The target is a CSD domain-containing protein from Alphaproteobacteria.

Target sequence: MKDEFESFAIGLESPPQGGFAITPDDGTDLPFVTRAINCGAAGTLHVTLANGSDVTLTIAAGIILPLRARRVWASGTTAAQIVGLH

Starting minibinder sequence: SEEEEEEEEEEEGEEDPEDRKLVKISVKQMTKLIKENAKKGNKKALEEILKNLEQIAPVTKDMPLFYRNLKKLIKYAKEIIKELQ

Here is the predicted structure of the unmutated complex.
């Protein structure tokens, strides 16, 4: 018996290895503060960062953007298939 | 032109090595995107990329490696845009 998985969540709602699907929501913070965000469809992202900053930016599909996001807002977000890494 | 020497101080960025790895991947992707649009002469796309970088950089000061590289990308994009009409 080698190494062990003891707290990895696999395949529930996000890719393995700490990825999770993000549904933009104006009323609820993310379940985790992200290390980075990626998307499958380009657009704008409206986010509140863990440091309190509020920013709207553009993200291209497939680009990994290292943001420590606490919330992804539905208002101001047009990117789709958004994945957070934690 | 300002600094070529900050590259010698790399690795002094985010405390978590995994965060530094993600920053390096992101910067590589952004650099490729800028270069691709520069080859196409797509000034409008470059101006949108520049505007985006300028919005991101000020809120990343707590990520020193990312912030440092974003400033370099901003400078790079501005130089290319200046050379395009």
């Amino acid at each position: 018996m080698k190494d062990e998985f003891e707290s990895f969540a696999i395949g529930l709602e996000s890719p393995p290895q700490g990825g999770f699907a993000i549904t933009p929501d104006d009323g609820t913070d993310l379940p985790f503060v992200t290390r980075a965000i990626n998307c499958g469809a380009a657009g704008t992202l409206h986010v509140t960062l863990a440091n309190g900053s509020d920013v709207t930016l553009t993200i291209a599909a497939g680009i990994i953007l290292p943001l420590r996001a606490r919330r992804v807002w539905a208002s101001g977000t047009t990117a789709a298939q958004i994945v957070g890494l934690h | 032109s300002e600094e070529e020497e900050e590259e010698e101080e790399e690795e002094e960025g985010e405390e978590d090595p995994e965060d530094r790895k993600l920053v390096k991947i992101s910067v590589k992707q952004m650099t490729k995107l800028i270069k691709e649009n520069a080859k196409k002469g797509n000034k409008k796309a470059l101006e949108e990329i520049l505007k985006n970088l300028e919005q991101i950089a000020p809120v990343t000061k707590d990520m020193p490696l990312f912030y440092r590289n974003l400033k370099k990308l901003i400078k790079y994009a501005k130089e290319i845009i200046k050379e395009l009409q």

All structures here are computed, and the changes in binding are predictions that no experiment has tested.

## Variant 1

L22F and S26F alter the binder's second helix, where Leu22 packs against target Arg35, and Ser26 touches target Pro66 and hydrogen-bonds to the target's Ile64 backbone. Predicted affinity decreases. Phe22 extends to target Ala36, Ile64 and Leu85, and Phe26 meets target Ile63, Leu65 and Pro66. The added packing may not repay the lost hydrogen bond.

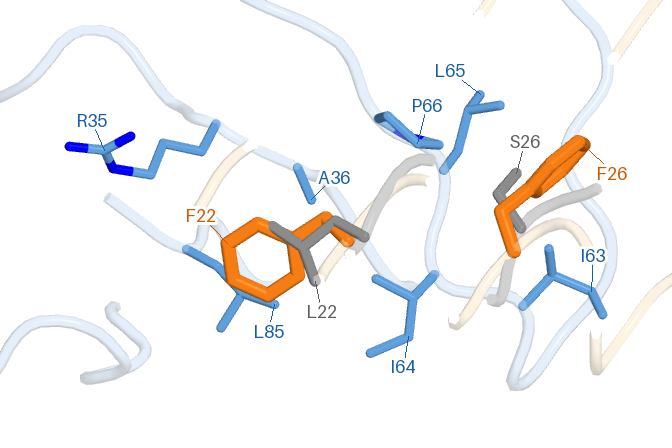
L22F and S26F near target Arg35, Ile64 and Pro66, with old side chains gray, new ones orange and target residues blue. Dashes in these pictures mark polar contacts in a single prediction; a bond that most other predictions lack is treated as absent in the text.

## Variant 2

D16S, L22F, Q29E and D62N come together. Binder Asp16 forms a salt bridge with target Arg35, which Leu22 also touches. Binder Gln29 hydrogen-bonds to the target backbone at Gly62 and Ile64, while Asp62 is peripheral. The variant underperforms badly in silico, and no reliable pose emerges. Losing both an acid and an amide donor is a plausible cause.

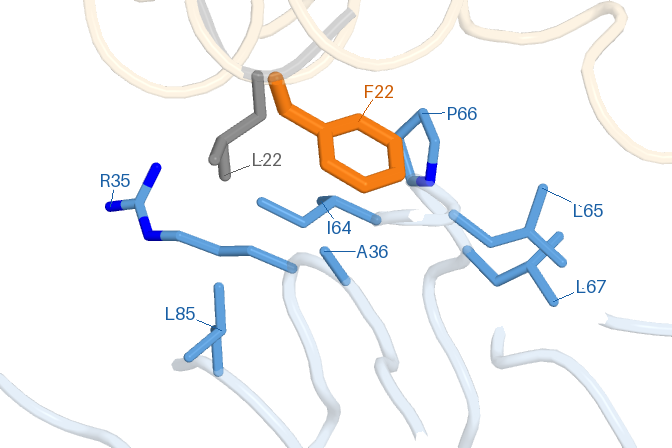
L22F overlaid on the parent's pose, near target Arg35 and Ile64.

## Variant 3

E14P, E18H, I56E and M63A replace two marginal binder glutamates, plus Ile56 and Met63, which rest on target Leu57 and Pro66 respectively. Predicted affinity falls steeply. The binder's placement is uncertain, but glutamate and alanine are probably poor substitutes for two sizable nonpolar contacts.

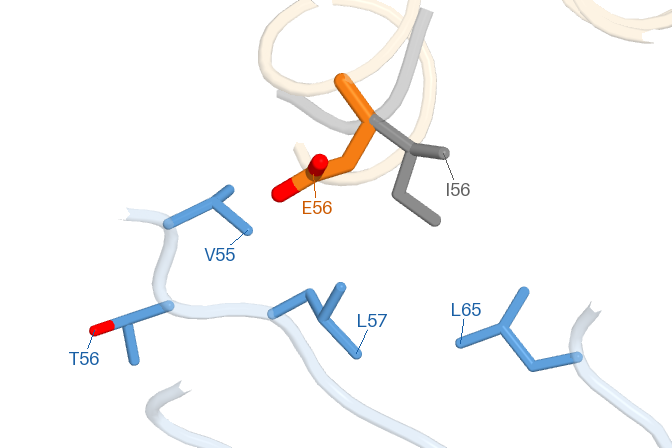
I56E overlaid on the parent's pose, near target Leu57 and Leu65.

## Variant 4

Q29I replaces the binder's backbone-bonding glutamine, and D62W a loop aspartate that grazes target Asn51 and Arg68. The result is a large decrease in predicted affinity. Ile29 touches target Phe8 and Ile63, and Trp62 lies against target Ala50 and Arg68. Isoleucine's side chain cannot hydrogen-bond, which may leave the target backbone unsatisfied.

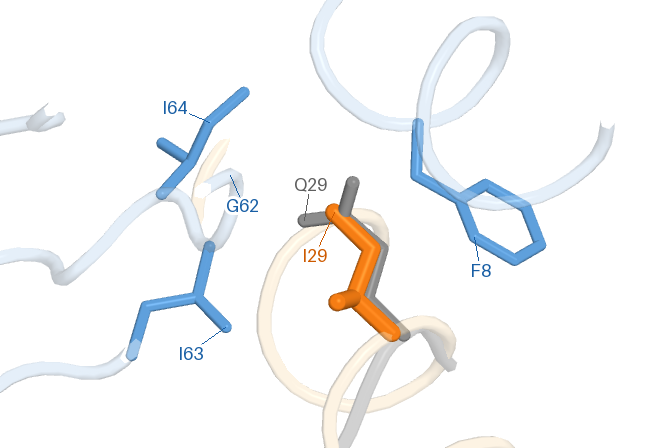
Q29I near target Phe8, Gly62 and Ile64, with the parent overlaid on the new pose.

## Variant 5

Q29I is now paired with I56M, at the binder's contact with target Leu57. This variant falls far below the parent in silico. Met56 keeps that contact and adds target Leu65, while Ile29 meets target Phe5 and Ile63. The lost glutamine hydrogen bonds, shared with variant 4, are the likelier explanation.

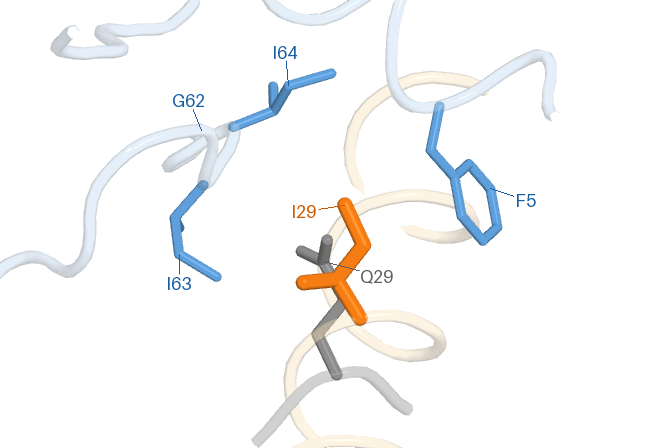
Q29I beside target Phe5, Gly62, Ile63 and Ile64.

## Variant 6

E18D, L22F, N52D and D62S involve the binder's peripheral Glu18 and Asp62, Leu22 beside target Arg35, and Asn52, which touches target Leu57 and bonds to the Thr58 backbone. Predicted affinity decreases sharply. Asp18 and Phe22 both pack on target Arg35, but Asp52 loses the hydrogen bond and the Leu57 contact. Binder Gln55 picks up a bond to that backbone, apparently without compensating.

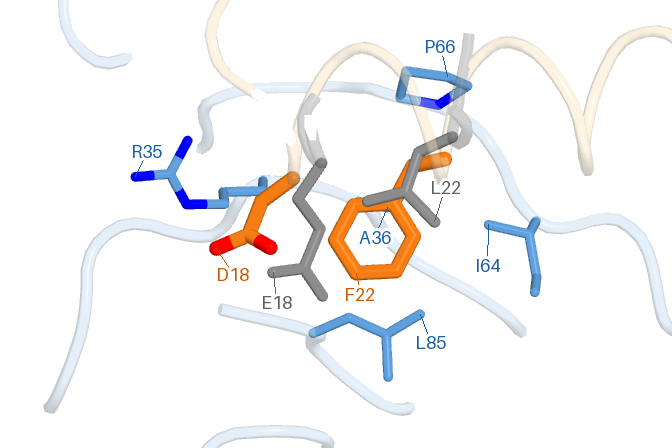
L22F and E18D near target Arg35, Ala36 and Leu85.

## Variant 7

D16W, E18R, S26N and F66H change the binder's two acids near target Arg35, its serine bonded to target Ile64, and Phe66, which covers target Leu65 and Pro66. The variant strongly underperforms in silico. Asn26 retains the hydrogen bond, but His66 reaches only Pro66 and the binder shifts. Trp16 cannot form a salt bridge, and binder Asp19 loses its own to target Arg68, so both charge pairing and packing probably suffer.

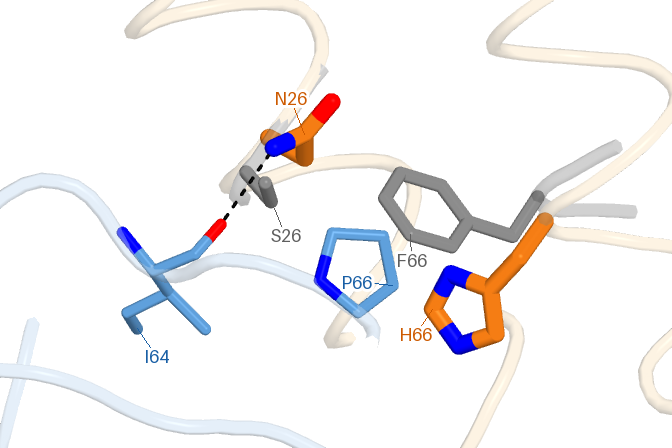
S26N and F66H near target Ile64 and Pro66, with the parent overlaid on the new pose.

## Variant 8

D16W, V23F, Q29L and V59F replace the binder's Asp16 salt bridge, Gln29 hydrogen bonds and two valines: Val23 on target Pro66, and Val59 on target Leu49 and Ser53. Predicted affinity drops heavily. Without a dependable pose, crowding and lost polar contacts both remain possible causes.

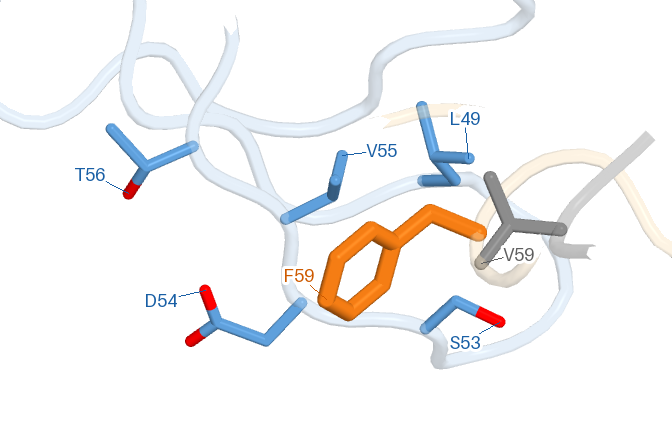
V59F overlaid on the parent's pose, near target Leu49, Ser53 and Val55.

## Variant 9

L22Y and Q29H put rings at the binder's contacts with target Arg35 and the Gly62–Ile64 backbone. In silico, the variant underperforms by a wide margin. The binder moves, bringing Tyr22 against target Glu13 through Pro16, and His29 makes no backbone bonds. The salt bridges from binder Asp16 and Asp19 all disappear, a likely cost of the new orientation.

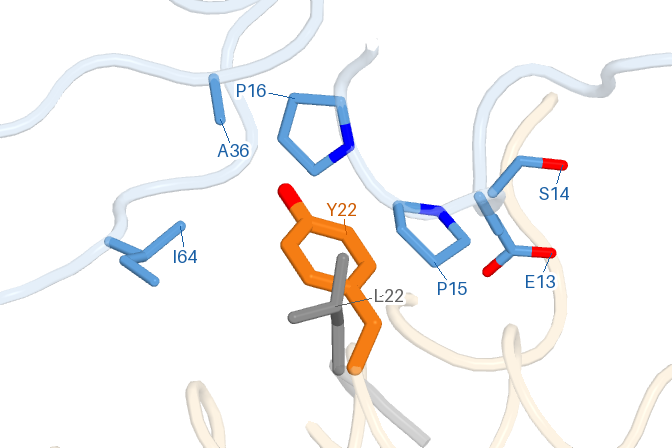
L22Y near target Glu13 through Pro16, with the parent overlaid on the new pose.

## Variant 10

E14G, D16S, E18L and V27A remove three binder acids near target Arg35 and Arg68 and trim a noncontacting valine. Predicted affinity decreases. Ser16 only brushes Arg35, and the other new residues make no lasting contact. The missing salt bridge and reduced negative charge probably matter here.

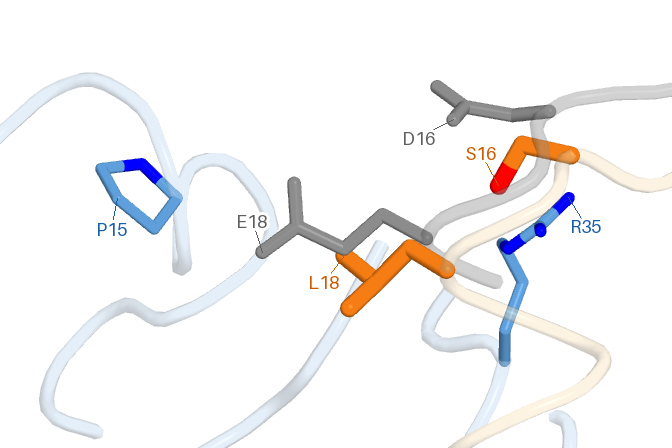
D16S and E18L near target Pro15 and Arg35, with the parent overlaid on the new pose.

## Variant 11

S26L and F66K replace two binder residues touching target Pro66, one also bonded to target Ile64 and the other packed on target Leu65. A large loss of predicted affinity follows. Leu26 packs without hydrogen bonding, and Lys66 brings positive charge near target Arg68, where repulsion is likely. The pose shifts, breaking binder Gln29's bond to target Gly62.

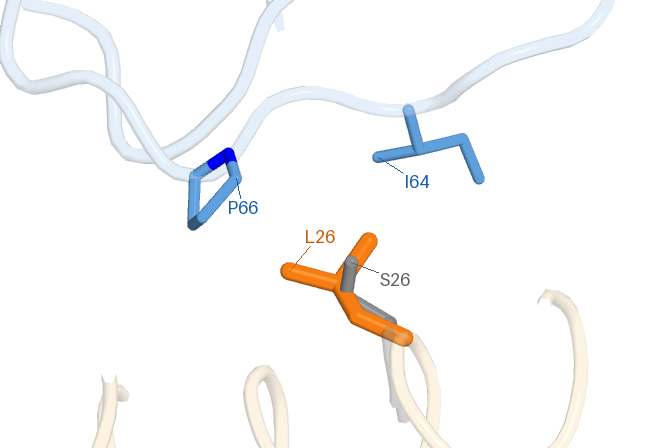
S26L near target Ile64 and Pro66, with the parent overlaid on the new pose.

## Variant 12

M63E and F66M alter two of the binder's nonpolar contacts with target Pro66. The variant greatly underperforms the parent in silico. Glu63 touches target Arg68 instead, and Met66 misses target Leu65. Thinner hydrophobic cover may explain why the binder shifts and its Asn52 leaves target Thr58.

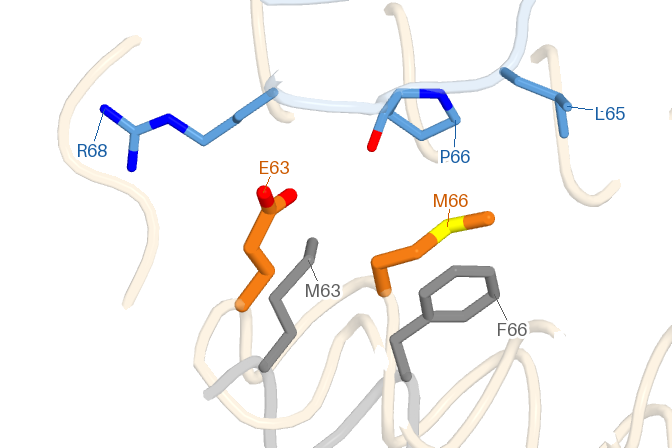
M63E and F66M around target Leu65, Pro66 and Arg68.

## Variant 13

L22W, Q29E, L33F and N52E change the binder's leucine on target Arg35, a noncontacting leucine, and two amides bonded to the target backbone. Predicted affinity is much lower. Trp22 packs broadly, but Glu29 disengages and Glu52 merely skims target Thr58. Unlike amides, carboxylates cannot donate hydrogen bonds to backbone carbonyls, which could account for this.

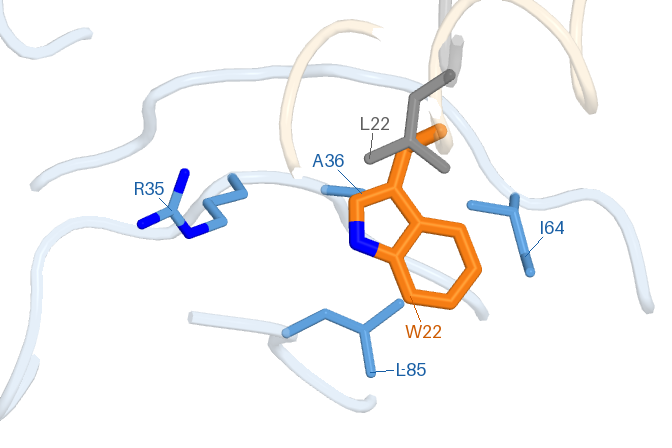
L22W against target Arg35, Ala36, Ile64 and Leu85.

## Variant 14

V23I, L33T, I56R and F66Q affect the binder's noncontacting Leu33 and its nonpolar contacts with target Leu57, Leu65 and Pro66. The variant underperforms in silico. Ile23 stays on target Pro66 and Arg56 spans both target leucines, but Gln66 loses Leu65. Polar groups may suit this hydrophobic surface poorly.

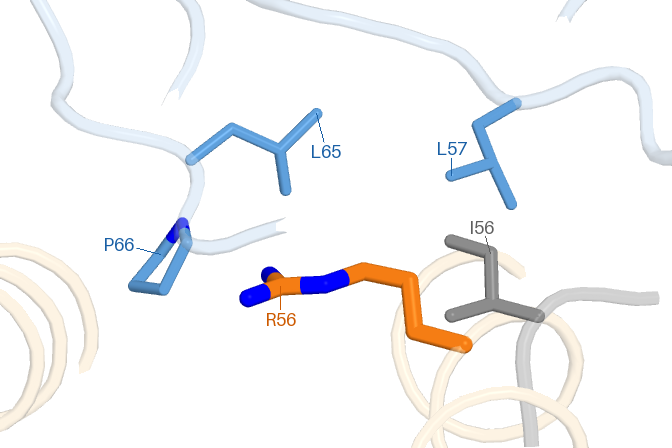
I56R near target Leu57, Leu65 and Pro66.

## Variant 15

L22F and F66L exchange the binder's leucine on target Arg35 and phenylalanine on target Leu65 and Pro66. Predicted affinity decreases substantially. Phe22 reaches Pro66, but Leu66 misses Leu65 and binder Met63 loses its proline contact. Hydrophobicity alone seems insufficient at position 66, although Phe22 may share the blame.

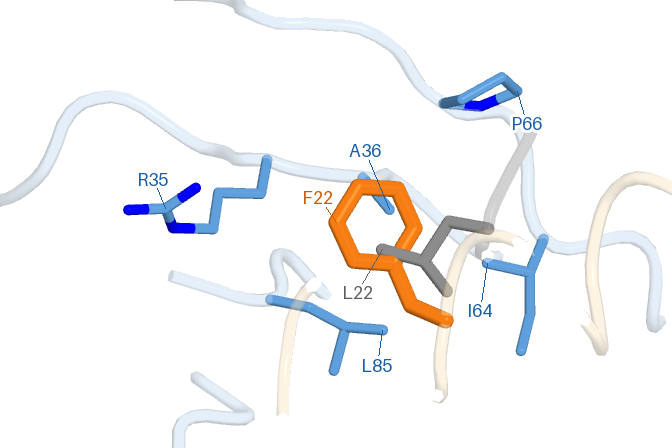
L22F near target Arg35, Ala36 and Pro66.

## Variant 16

K21M replaces a binder lysine with no stable contact, and M63L the loop methionine on target Pro66. The variant outperforms in silico and becomes the parent. Leu63 keeps the proline contact and Met21 grazes target Phe5, while binder Glu18 and Gln55 gain packing on target Arg35 and Leu57 respectively. Leucine's lower flexibility may help, as may one less positive charge near the target's arginines.

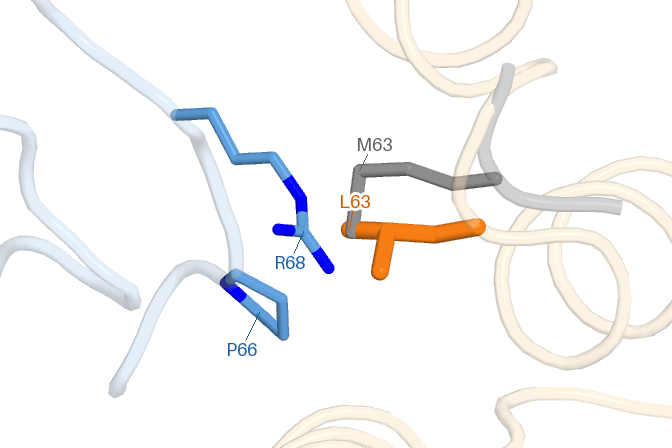
M63L beside target Pro66 and Arg68.

## Variant 17

M30F, V59A, T60V and Y67V are added to the new parent. Binder Met30 packs on target Ile63, Val59 on target Leu49 and Val55, Thr60 grazes target Pro66, and Tyr67 has no persistent contact. Predicted affinity increases, and all four edits carry forward. Phe30 stays on Ile63, Ala59 keeps only Val55, and Val60 lightly touches target Pro66 and Leu67. These small contact changes do not clearly explain the gain.

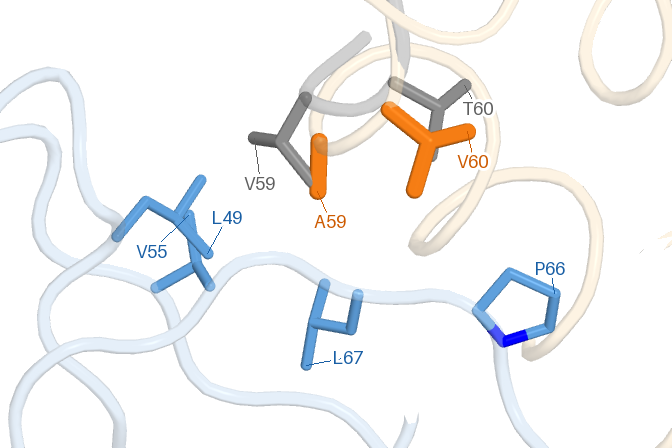
V59A and T60V near target Leu49, Val55, Pro66 and Leu67.

## Variant 18

D16W, E36W, Q55H and I56Y replace the binder's Asp16, paired with target Arg35; noncontacting Glu36; Gln55, on target Leu57 and Thr58; and Ile56, now on target Leu65. Predicted affinity decreases greatly. Tyr56 bonds to the target's Thr58 backbone, but binder positions 52 and 55 no longer do, and neither tryptophan engages. Those losses and the missing salt bridge probably outweigh the new contacts.

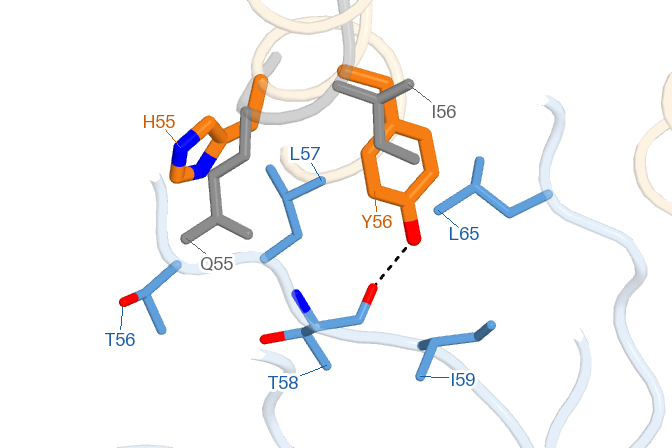
I56Y and Q55H near target Leu57, Thr58 and Leu65.

## What the predictions favor

Variant 17 is the best design overall, carrying K21M, M30F, V59A, T60V, M63L and Y67V. It far outperforms the starting design in silico, with a confidently modeled interface.

Final sequence: SEEEEEEEEEEEGEEDPEDRMLVKISVKQFTKLIKENAKKGNKKALEEILKNLEQIAPAVKDLPLFVRNLKKLIKYAKEIIKELQ

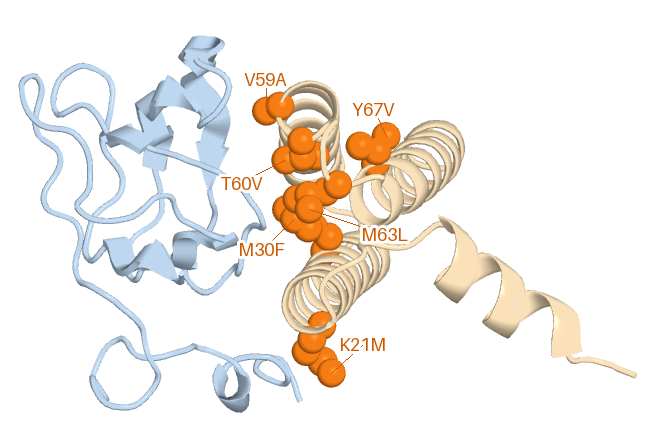
The final complex, with target pale blue, binder pale orange and changed side chains as orange spheres.

Because edits always came in groups, preferences at single positions are inferences. The predictions favor acids at binder positions 16 and 19, facing target Arg35 and Arg68. They also favor neutral hydrogen-bonding side chains along the target's exposed backbone: Ser26 and Gln29 at target Gly62 and Ile64, and Asn52 and Gln55 at target Thr58.

The packing contacts favor nonpolar residues: binder Val23, Leu63 and Phe66 around target Pro66, Ile56 and Phe66 on target Leu65, Phe30 on target Ile63, and a small residue such as Ala59 by target Val55. The models argue against aromatic rings in place of binder Leu22, charges at binder positions 56, 63 and 66, and trading backbone hydrogen bonds or salt bridges for extra bulk.